# Recognition of a helical surface on YtfE by a minibinder

A protein surface that mixes nonpolar and charged side chains poses a problem of balance: a partner must shield the hydrocarbon from water while leaving the polar groups solvated or paired. The largely helical site considered here, on the iron-sulfur cluster repair protein YtfE of Gammaproteobacteria, is such a surface.

Target sequence: MTDTLIERTLSDLALSLPGSCALFHDYKLDFCCAGQRSLGEAASEQGLDARRIAEELQALPPVNEQTDWRLTSNDQLIDHILERYHKVHREQLPALIPLAERVEKTHAAHPQCPAGLTAHLKTIQEELEWHMCKEESVLFPWLRQGIPLSHVQGPIGVMRHEHDEHSQSLAVLADLTDDLTVPADGCNSWRRLYSGLEELRRDLMQHIHLENNLLFLGANHPA

Starting minibinder, 64 residues: MLTEEEKRRRLMFARMFVRLVVKWRRITGTLTEEKIEEDLEKYAKGFDVDIEDLRREAEKHMRE

Here is the predicted structure of the unmutated complex.
């Protein structure tokens, strides 16, 4: 009767449909921090055609080796988050910050110069490192032990709030860079910078999504 | 609404976060009374604990 996908939440779709996260990025649909809204609600709020998005979701190519994290233990999910996201962020930001410095300095007079980007990335790096340290030192060890989620709601609440702050930091990143749009006369370093920032943005949103919408809700979160 | 056990557990975690943030800010050179107070306000709200308990915990570790 109704289009089943349109009534499902963004977070549920992001967990269950391979490739949906990339599509949500393209549509600027916040599945990581605001994923409790249905696809229909989120699309309507942005003036998007929810039926078209649902059709694109149904047309996504099959992925033969996609892990369904809903079916994994806390240990497996935590190991994945640490290796694929925490470790990777620690590699991404030290590479991006010097590149941002070069672009800002070289193009200081350019009308589309991302003035303030380097300072913003340093702030992101510091806040994210601190965030990950708390998860690695305190929260993840308790979750591995199988401590009931009711016992760790305080730390979870703090981590969720910090995820909202990280989402806001990504919005500032988008504002500084005209949504990562390289100017027509942009140099190769500018292109490399914004490509790497897009990877960081998508990785951080996926990182937050897995924590907010799966790990912090328990391994068998219903759809 | 919180049980005594839950209140105690929340305070335990909040104190752990306070200890970690003081250490982190010292290592990174960002330890100021203003920044710590901002952290404590965030943790008091997030953990639903009395900020004075967190100020006492922070004071113990900021003297190092």
């Amino acid at each position: 009767m109704t289009d089943t996908l349109i009534e499902r939440t963004l977070s549920d779709l992001a967990l269950s449909l391979p490739g949906s996260c990339a599509l949500f990025h393209d549509y600027k649909l916040d599945f990581c921090c605001a994923g409790q809204r249905s696809l229909g609600e989120a699309a309507s709020e942005q003036g998007l055609d929810a039926r078209r998005i649902a059709e694109e979701l149904q047309a996504l190519p099959p992925v033969n080796e996609q892990t369904d994290w809903r079916l994994t233990s806390n240990d497996q999910l935590i190991d994945h988050i640490l290796e694929r996201y925490h470790k990777v962020h620690r590699e991404q930001l030290p590479a991006l910050i010097p590149l941002a410095e070069r672009v800002e300095k070289t193009h200081a007079a350019h009308p589309q110069c991302p003035a303030g980007l380097t300072a913003h990335l340093k702030t992101i790096q510091e806040e994210l490192e601190w965030h990950m340290c708390k998860e690695e030192s305190v929260l993840f060890p308790w979750l591995r032990q199988g401590i009931p989620l009711s016992h760790v709601q305080g730390p979870i609440g703090v981590m969720r709030h910090e995820h909202d702050e990280h989402s806001q930091s990504l919005a500032v990143l988008a504002d500084l860079t005209d949504d990562l749009t390289v100017p027509a006369d942009g140099c190769n370093s500018w292109r490399r910078l914004y490509s790497g920032l897009e990877e960081l943005r998508r990785d951080l949103m996926q990182h937050i999504h897995l924590e907010n919408n799966l790990l912090f809700l328990g391994a068998n979160h219903p759809a | 609404m919180l049980t005594e056990e839950e209140k105690r557990r929340r305070l335990m975690f909040a104190r752990m976060f306070v200890r970690l943030v003081v250490k982190w800010r010292r290592i990174t050179g960002t330890l100021t009374e203003e920044k710590i107070e901002e952290d404590l306000e965030k943790y008091a709200k997030g953990f639903d604990v009395d900020i004075e308990d967190l100020r006492r915990e922070a004071e113990k570790h900021m003297r190092e």

All structures and outcomes are computed rather than measured, with each effect derived by comparing how favorably the predicted interfaces are rated. Each candidate is made from, and judged against, the best design so far, called the current lead.

## 1. F47I

The binder bearing F47I is predicted to underperform the starting design. The substitution trades an aromatic ring in binder helix 2 for a smaller, branched side chain. Neither design can be placed reliably on the target, so contacts cannot explain the loss. Phe47 stays.

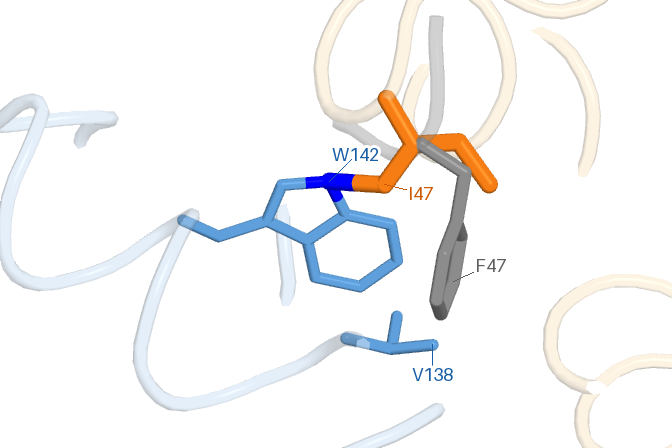
F47I, with the old binder laid onto the new pose, the old side chain in gray, the new in orange, and target Val138 and Trp142 in blue. The close-ups each come from a single predicted structure, whose polar contacts are dashed; the text goes by what most predictions agree on, which may be fewer bonds.

## 2. M12V

M12V gives a worse binder in the prediction. A long, flexible side chain in binder helix 1 becomes a short one that is generally less suited to helices, but with both poses uncertain the cause remains open. Met12 is retained.

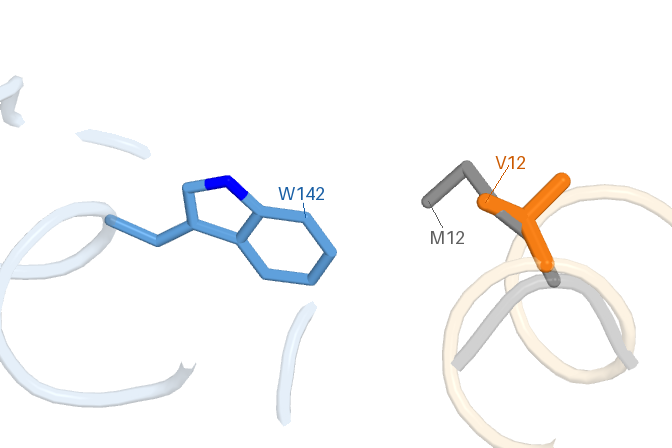
M12V, shown with target Trp142.

## 3. Y43V/G46N

The Y43V/G46N substitutions compromise predicted affinity for the target. Binder helix 2 loses an aromatic ring and gains an amide. Again there is no dependable pose to interpret, and the starting design remains the current lead.

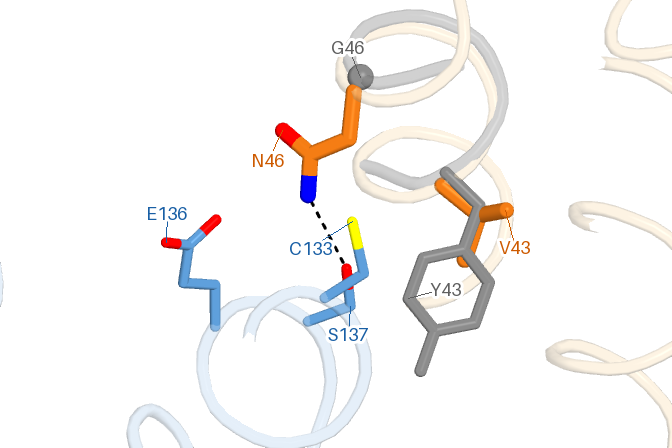
Y43V/G46N, with the old binder laid onto the new pose, beside target Cys133, Glu136 and Ser137.

## 4. V21R

If V21R is made in this binder, predicted binding goes up sharply. Whereas the Val21 design has no settled placement, this candidate adopts a defined pose, with Arg21 of binder helix 1 lying against target Trp130.

Arginine reaches much farther than valine, and both its methylene chain and its flat, cationic end are good partners for an indole ring. That pairing plausibly helps locate the helix. The candidate becomes the current lead.

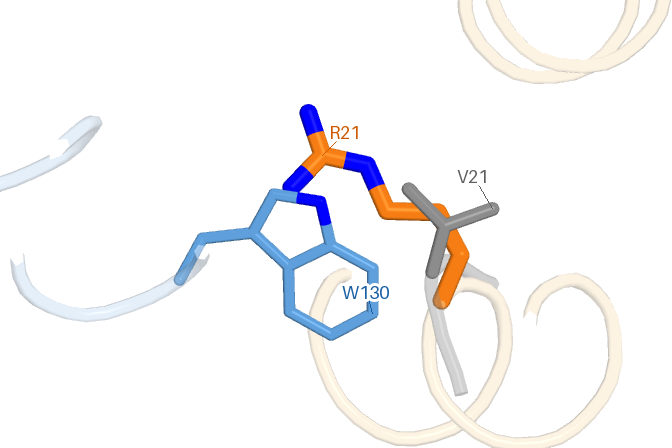
V21R, shown with target Trp130.

## 5. R10N/G46A

Computed binding strength for the R10N/G46A candidate seems higher than for the current lead. Binder Arg10 rests on target Gly154, which Asn10 only grazes, while binder position 46 skims target Val158 as either glycine or alanine. Elsewhere, binder Leu20 gains contact with target Cys133 and Lys134.

Alanine may steady helix 2, or the shorter residue at position 10 may let helix 1 seat differently. Neither substitution can be credited alone, and both are carried forward.

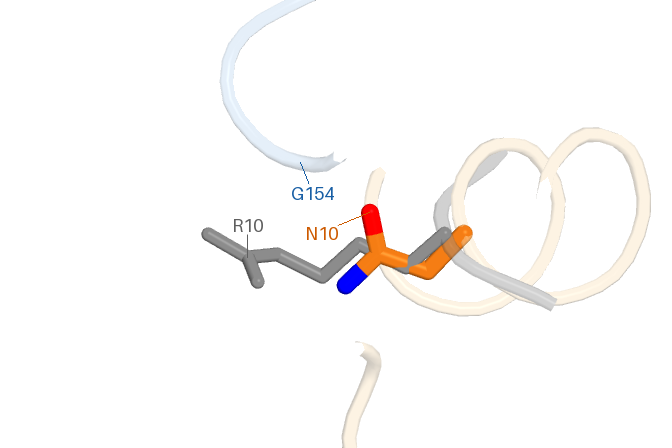
R10N, shown with target Gly154.

## 6. N10D/F47L

Seemingly, the N10D/F47L candidate's predicted affinity is far lower than that of the current lead. Its pose also becomes uncertain. In the lead, binder Phe47 covers target Gly154, Pro155 and Val158, a nonpolar patch that suits a flat ring. Leucine may cover it poorly, and binder Asp10 may bring an unpaired charge to its edge. The effects cannot be separated, and neither substitution is kept.

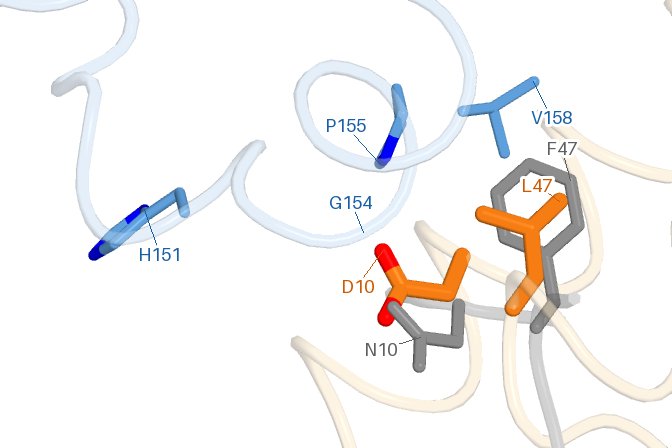
N10D/F47L, shown with target His151, Gly154, Pro155 and Val158.

## 7. K35N

The binder bearing K35N is predicted to perform much like the current lead. Neither lysine nor asparagine at this helix 2 position makes lasting contact with the target, which probably explains the indifference. Lys35 stays.

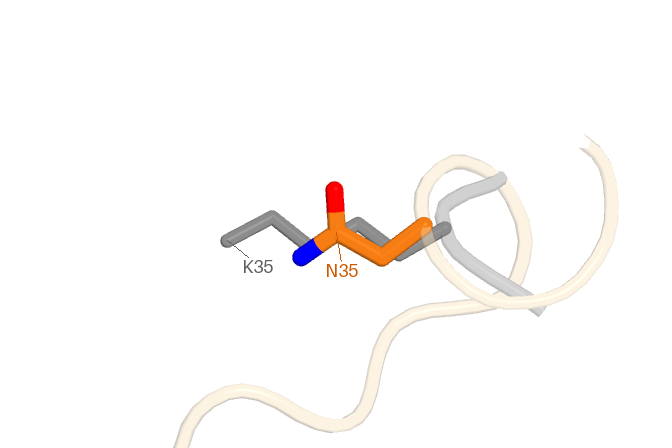
K35N, with no target residue close enough to be drawn.

## 8. R21F/F47L

R21F/F47L yields a far worse binder in the model. The candidate has no reliable placement after changes to both binder Arg21, which meets target Trp130, and binder Phe47, which meets the patch around target Pro155. F47L is shared with candidate 6 and so falls under suspicion, but neither candidate isolates it. The current lead stands.

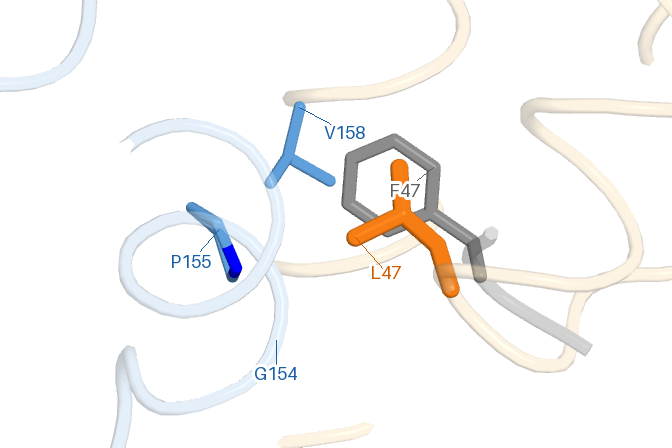
F47L, shown with target Gly154, Pro155 and Val158.

## 9. F17I/L20V

The F17I/L20V substitutions severely compromise modelled affinity. Binder Phe17 spans target Lys134 and Val138 on one side and Pro155, Val158 and Met159 on the other. Ile17 keeps the first group and picks up target Trp130, but loses the second group. Binder Val20 retains target Trp130 and Ser137 while giving up leucine's contacts with Cys133 and Lys134.

Nearby, binder Phe13 exchanges target Val152 for Leu139, and binder Met16 reaches target Trp142. The smaller side chains apparently leave the middle of the interface underfilled despite these adjustments. Both substitutions are set aside.

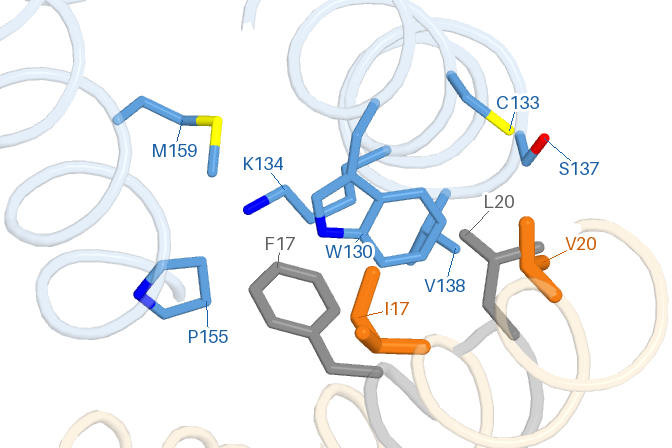
F17I/L20V, shown with target Trp130, Cys133, Lys134, Ser137, Val138, Pro155 and Met159.

## 10. R9Y

If R9Y is introduced, expected binding to the target goes up. Binder Arg9 leans on target His151, whereas Tyr9 engages both His151 and the loop residue Ile147. Binder Phe13 now also reaches Ile147, and binder Glu5 settles against His151 and forms a hydrogen bond with it.

A rigid aromatic ring probably joins these target side chains into a more continuous packing surface than a flexible, charged chain can. This candidate becomes the current lead.

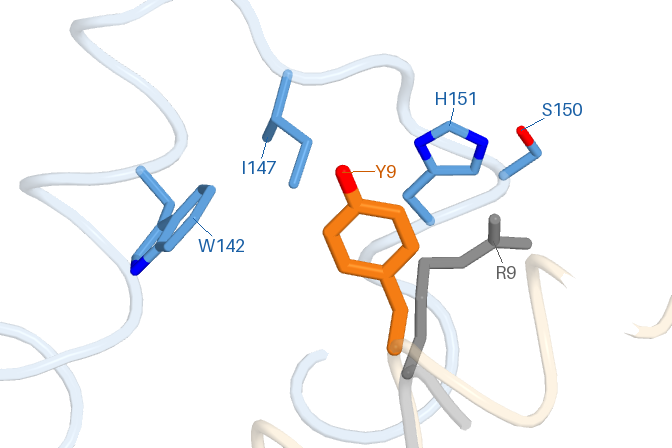
R9Y, shown with target Trp142, Ile147, Ser150 and His151.

## 11. F13V

Predicted binding strength for the F13V candidate seems lower than for the current lead. Binder Phe13 sits among target Val138, Trp142, Ile147, Val152 and Pro155, and valine falls short of Ile147 and Val152. Binder Tyr9 and Met16 pick up nearby contacts, but Glu5 loses its hydrogen bond to target His151, and binder Phe17 parts from target Pro155 and Val158. Underfilling this hydrophobic cluster appears to disturb packing along the helix, and Phe13 is retained.

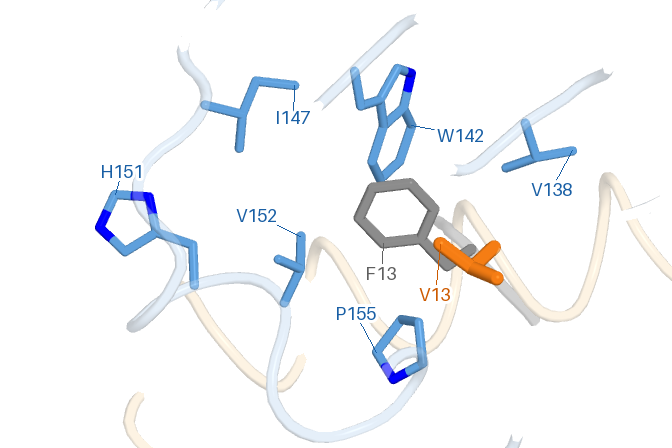
F13V, shown with target Val138, Trp142, Ile147, His151, Val152 and Pro155.

## 12. Y9F/T28M

Seemingly, the Y9F/T28M candidate's computed affinity is about the same as that of the current lead. Binder Phe9 preserves the contacts with target Ile147 and His151 and adds Trp142, while binder position 28 has no persistent partner on the target in either form. Barring offsetting effects, the ring at position 9 seems to matter more than its hydroxyl. The lead is unchanged.

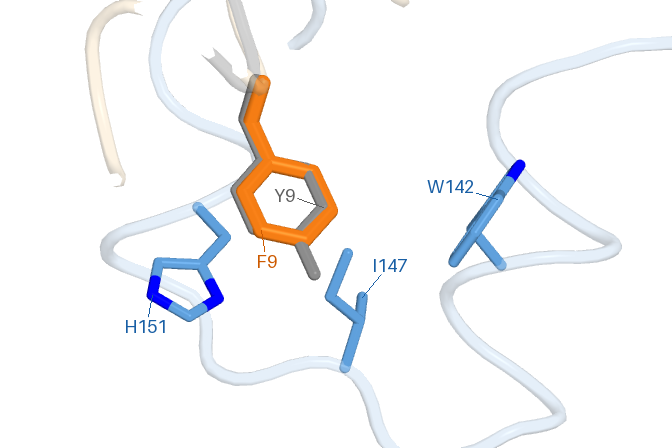
Y9F, shown with target Trp142, Ile147 and His151.

## 13. M16S

The binder bearing M16S performs much like the current lead in the prediction. The small, polar serine still meets target Val138, as methionine does, suggesting that the long thioether chain contributes little. Met16 remains.

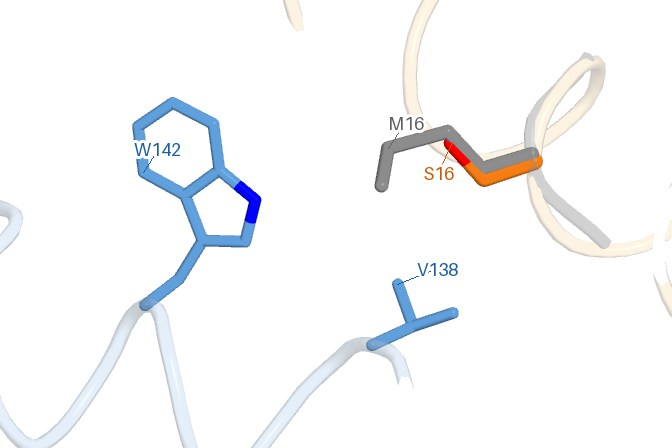
M16S, shown with target Val138 and Trp142.

## 14. F13I

F13I makes a far worse predicted binder. Binder Ile13 holds target Trp142, Val152 and Pro155 but releases Val138 and Ile147. As with valine, binder Glu5 loses its hydrogen bond and binder Phe17 loses target Val158, although binder Tyr9 and Met16 gain target Trp142.

Neither β-branched residue seems able to replace the broad ring. The contacts do not explain why the larger isoleucine costs more than valine. Phe13 stays.

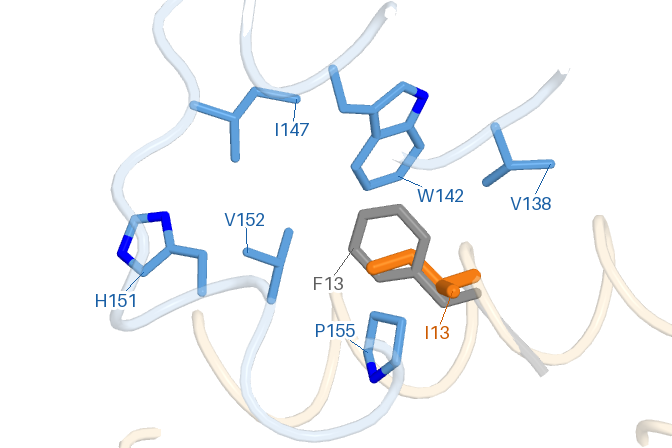
F13I, shown with target Val138, Trp142, Ile147, His151, Val152 and Pro155.

## 15. M16F/L20R

The M16F/L20R substitutions greatly compromise predicted affinity, and no trustworthy pose remains. In the current lead, binder Leu20 nestles among target Trp130, Cys133, Lys134 and Ser137. Arginine there could force a positive charge into close quarters beside Lys134, while binder Phe16 could crowd target Val138, the partner of Met16. Either or both may be responsible, and neither is carried forward.

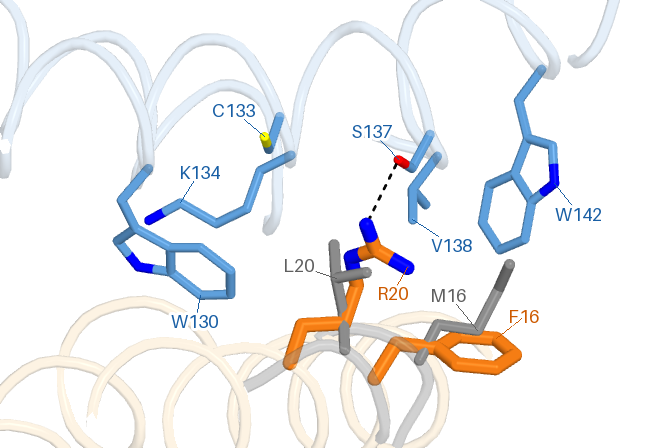
M16F/L20R, shown with target Trp130, Cys133, Lys134, Ser137, Val138 and Trp142.

## 16. E5K/R21Y

If E5K/R21Y is made in this binder, modelled binding goes down. Binder Lys5 still touches target His151 but lacks glutamate's hydrogen bond, and binder Tyr21 takes arginine's place against target Trp130. Binder Trp24 shifts from target Glu129 to Glu126, which also forms a salt bridge with binder Arg25.

The new ion pair apparently cannot offset the cost, whether that comes from the lost hydrogen bond or from removing the cation beside the indole. The current lead is kept.

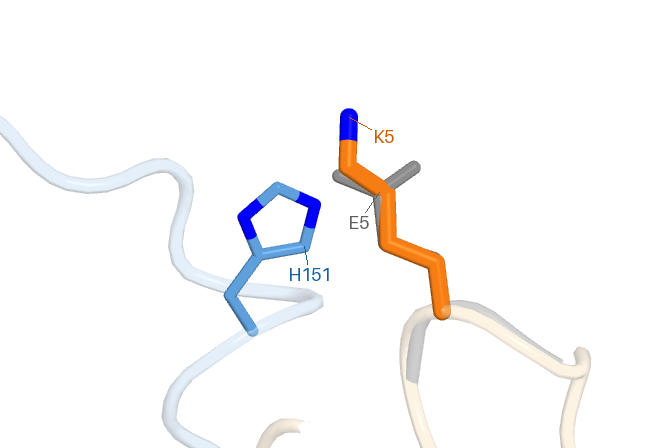
E5K, shown with target His151.

## 17. M16L

Predicted binding strength for the M16L candidate seems level with the current lead. Binder Leu16 maintains methionine's contact with target Val138. Together with the serine result, this suggests a position that touches the target without demanding a precise fit. Met16 is retained.

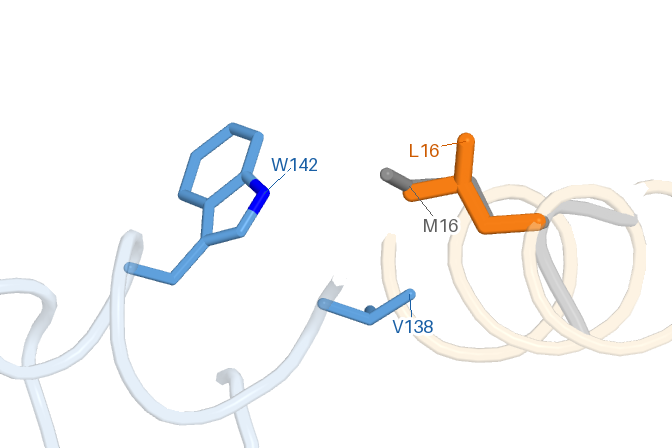
M16L, shown with target Val138 and Trp142.

## The best design and what the site favors

The best design overall is candidate 10, which carries R9Y/R10N/V21R/G46A. It ranks far above the starting design, and its interface is predicted with confidence.

Final sequence: MLTEEEKRYNLMFARMFVRLRVKWRRITGTLTEEKIEEDLEKYAKAFDVDIEDLRREAEKHMRE

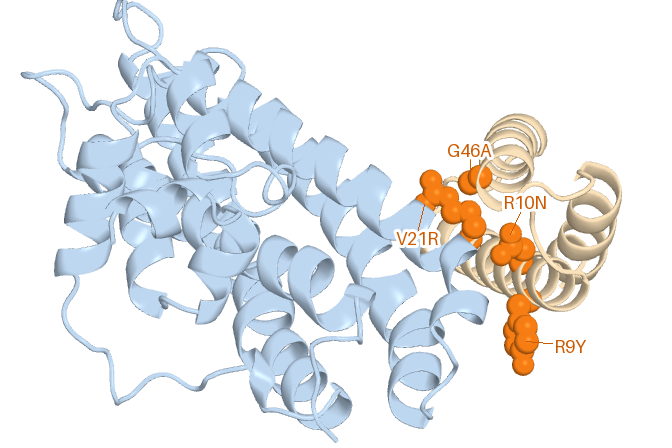
The whole final complex, with the target in pale blue, the binder in pale orange, and side chains that differ from the start as orange spheres.

The predictions favor a binder that lays a stripe of large nonpolar side chains along helix 1. At its center, Phe13 fills the cluster around target Trp142 and Val152, Phe17 bridges target Val138 and Val158, and Leu20 fits beside target Cys133 and Lys134. From helix 2, Phe47 covers the patch around target Pro155. Single substitutions support the rings at positions 13 and 47, whereas the evidence for 17 and 20 comes from paired changes.

At one end of the stripe, the favored binder residues are an aromatic at position 9, against target Ile147 and His151, and Met12 rather than valine beside target Trp142. A hydrogen bond from binder Glu5 may also help. At the other end, binder Arg21 is favored against target Trp130, with binder Trp24 packed alongside.

There is latitude at binder position 16, which accepts methionine, leucine or serine, and at position 35, which accepts lysine or asparagine. The predictions argue against replacing the central phenylalanines with smaller aliphatic residues and, more tentatively, against shortening Leu20 or putting a charge in its place.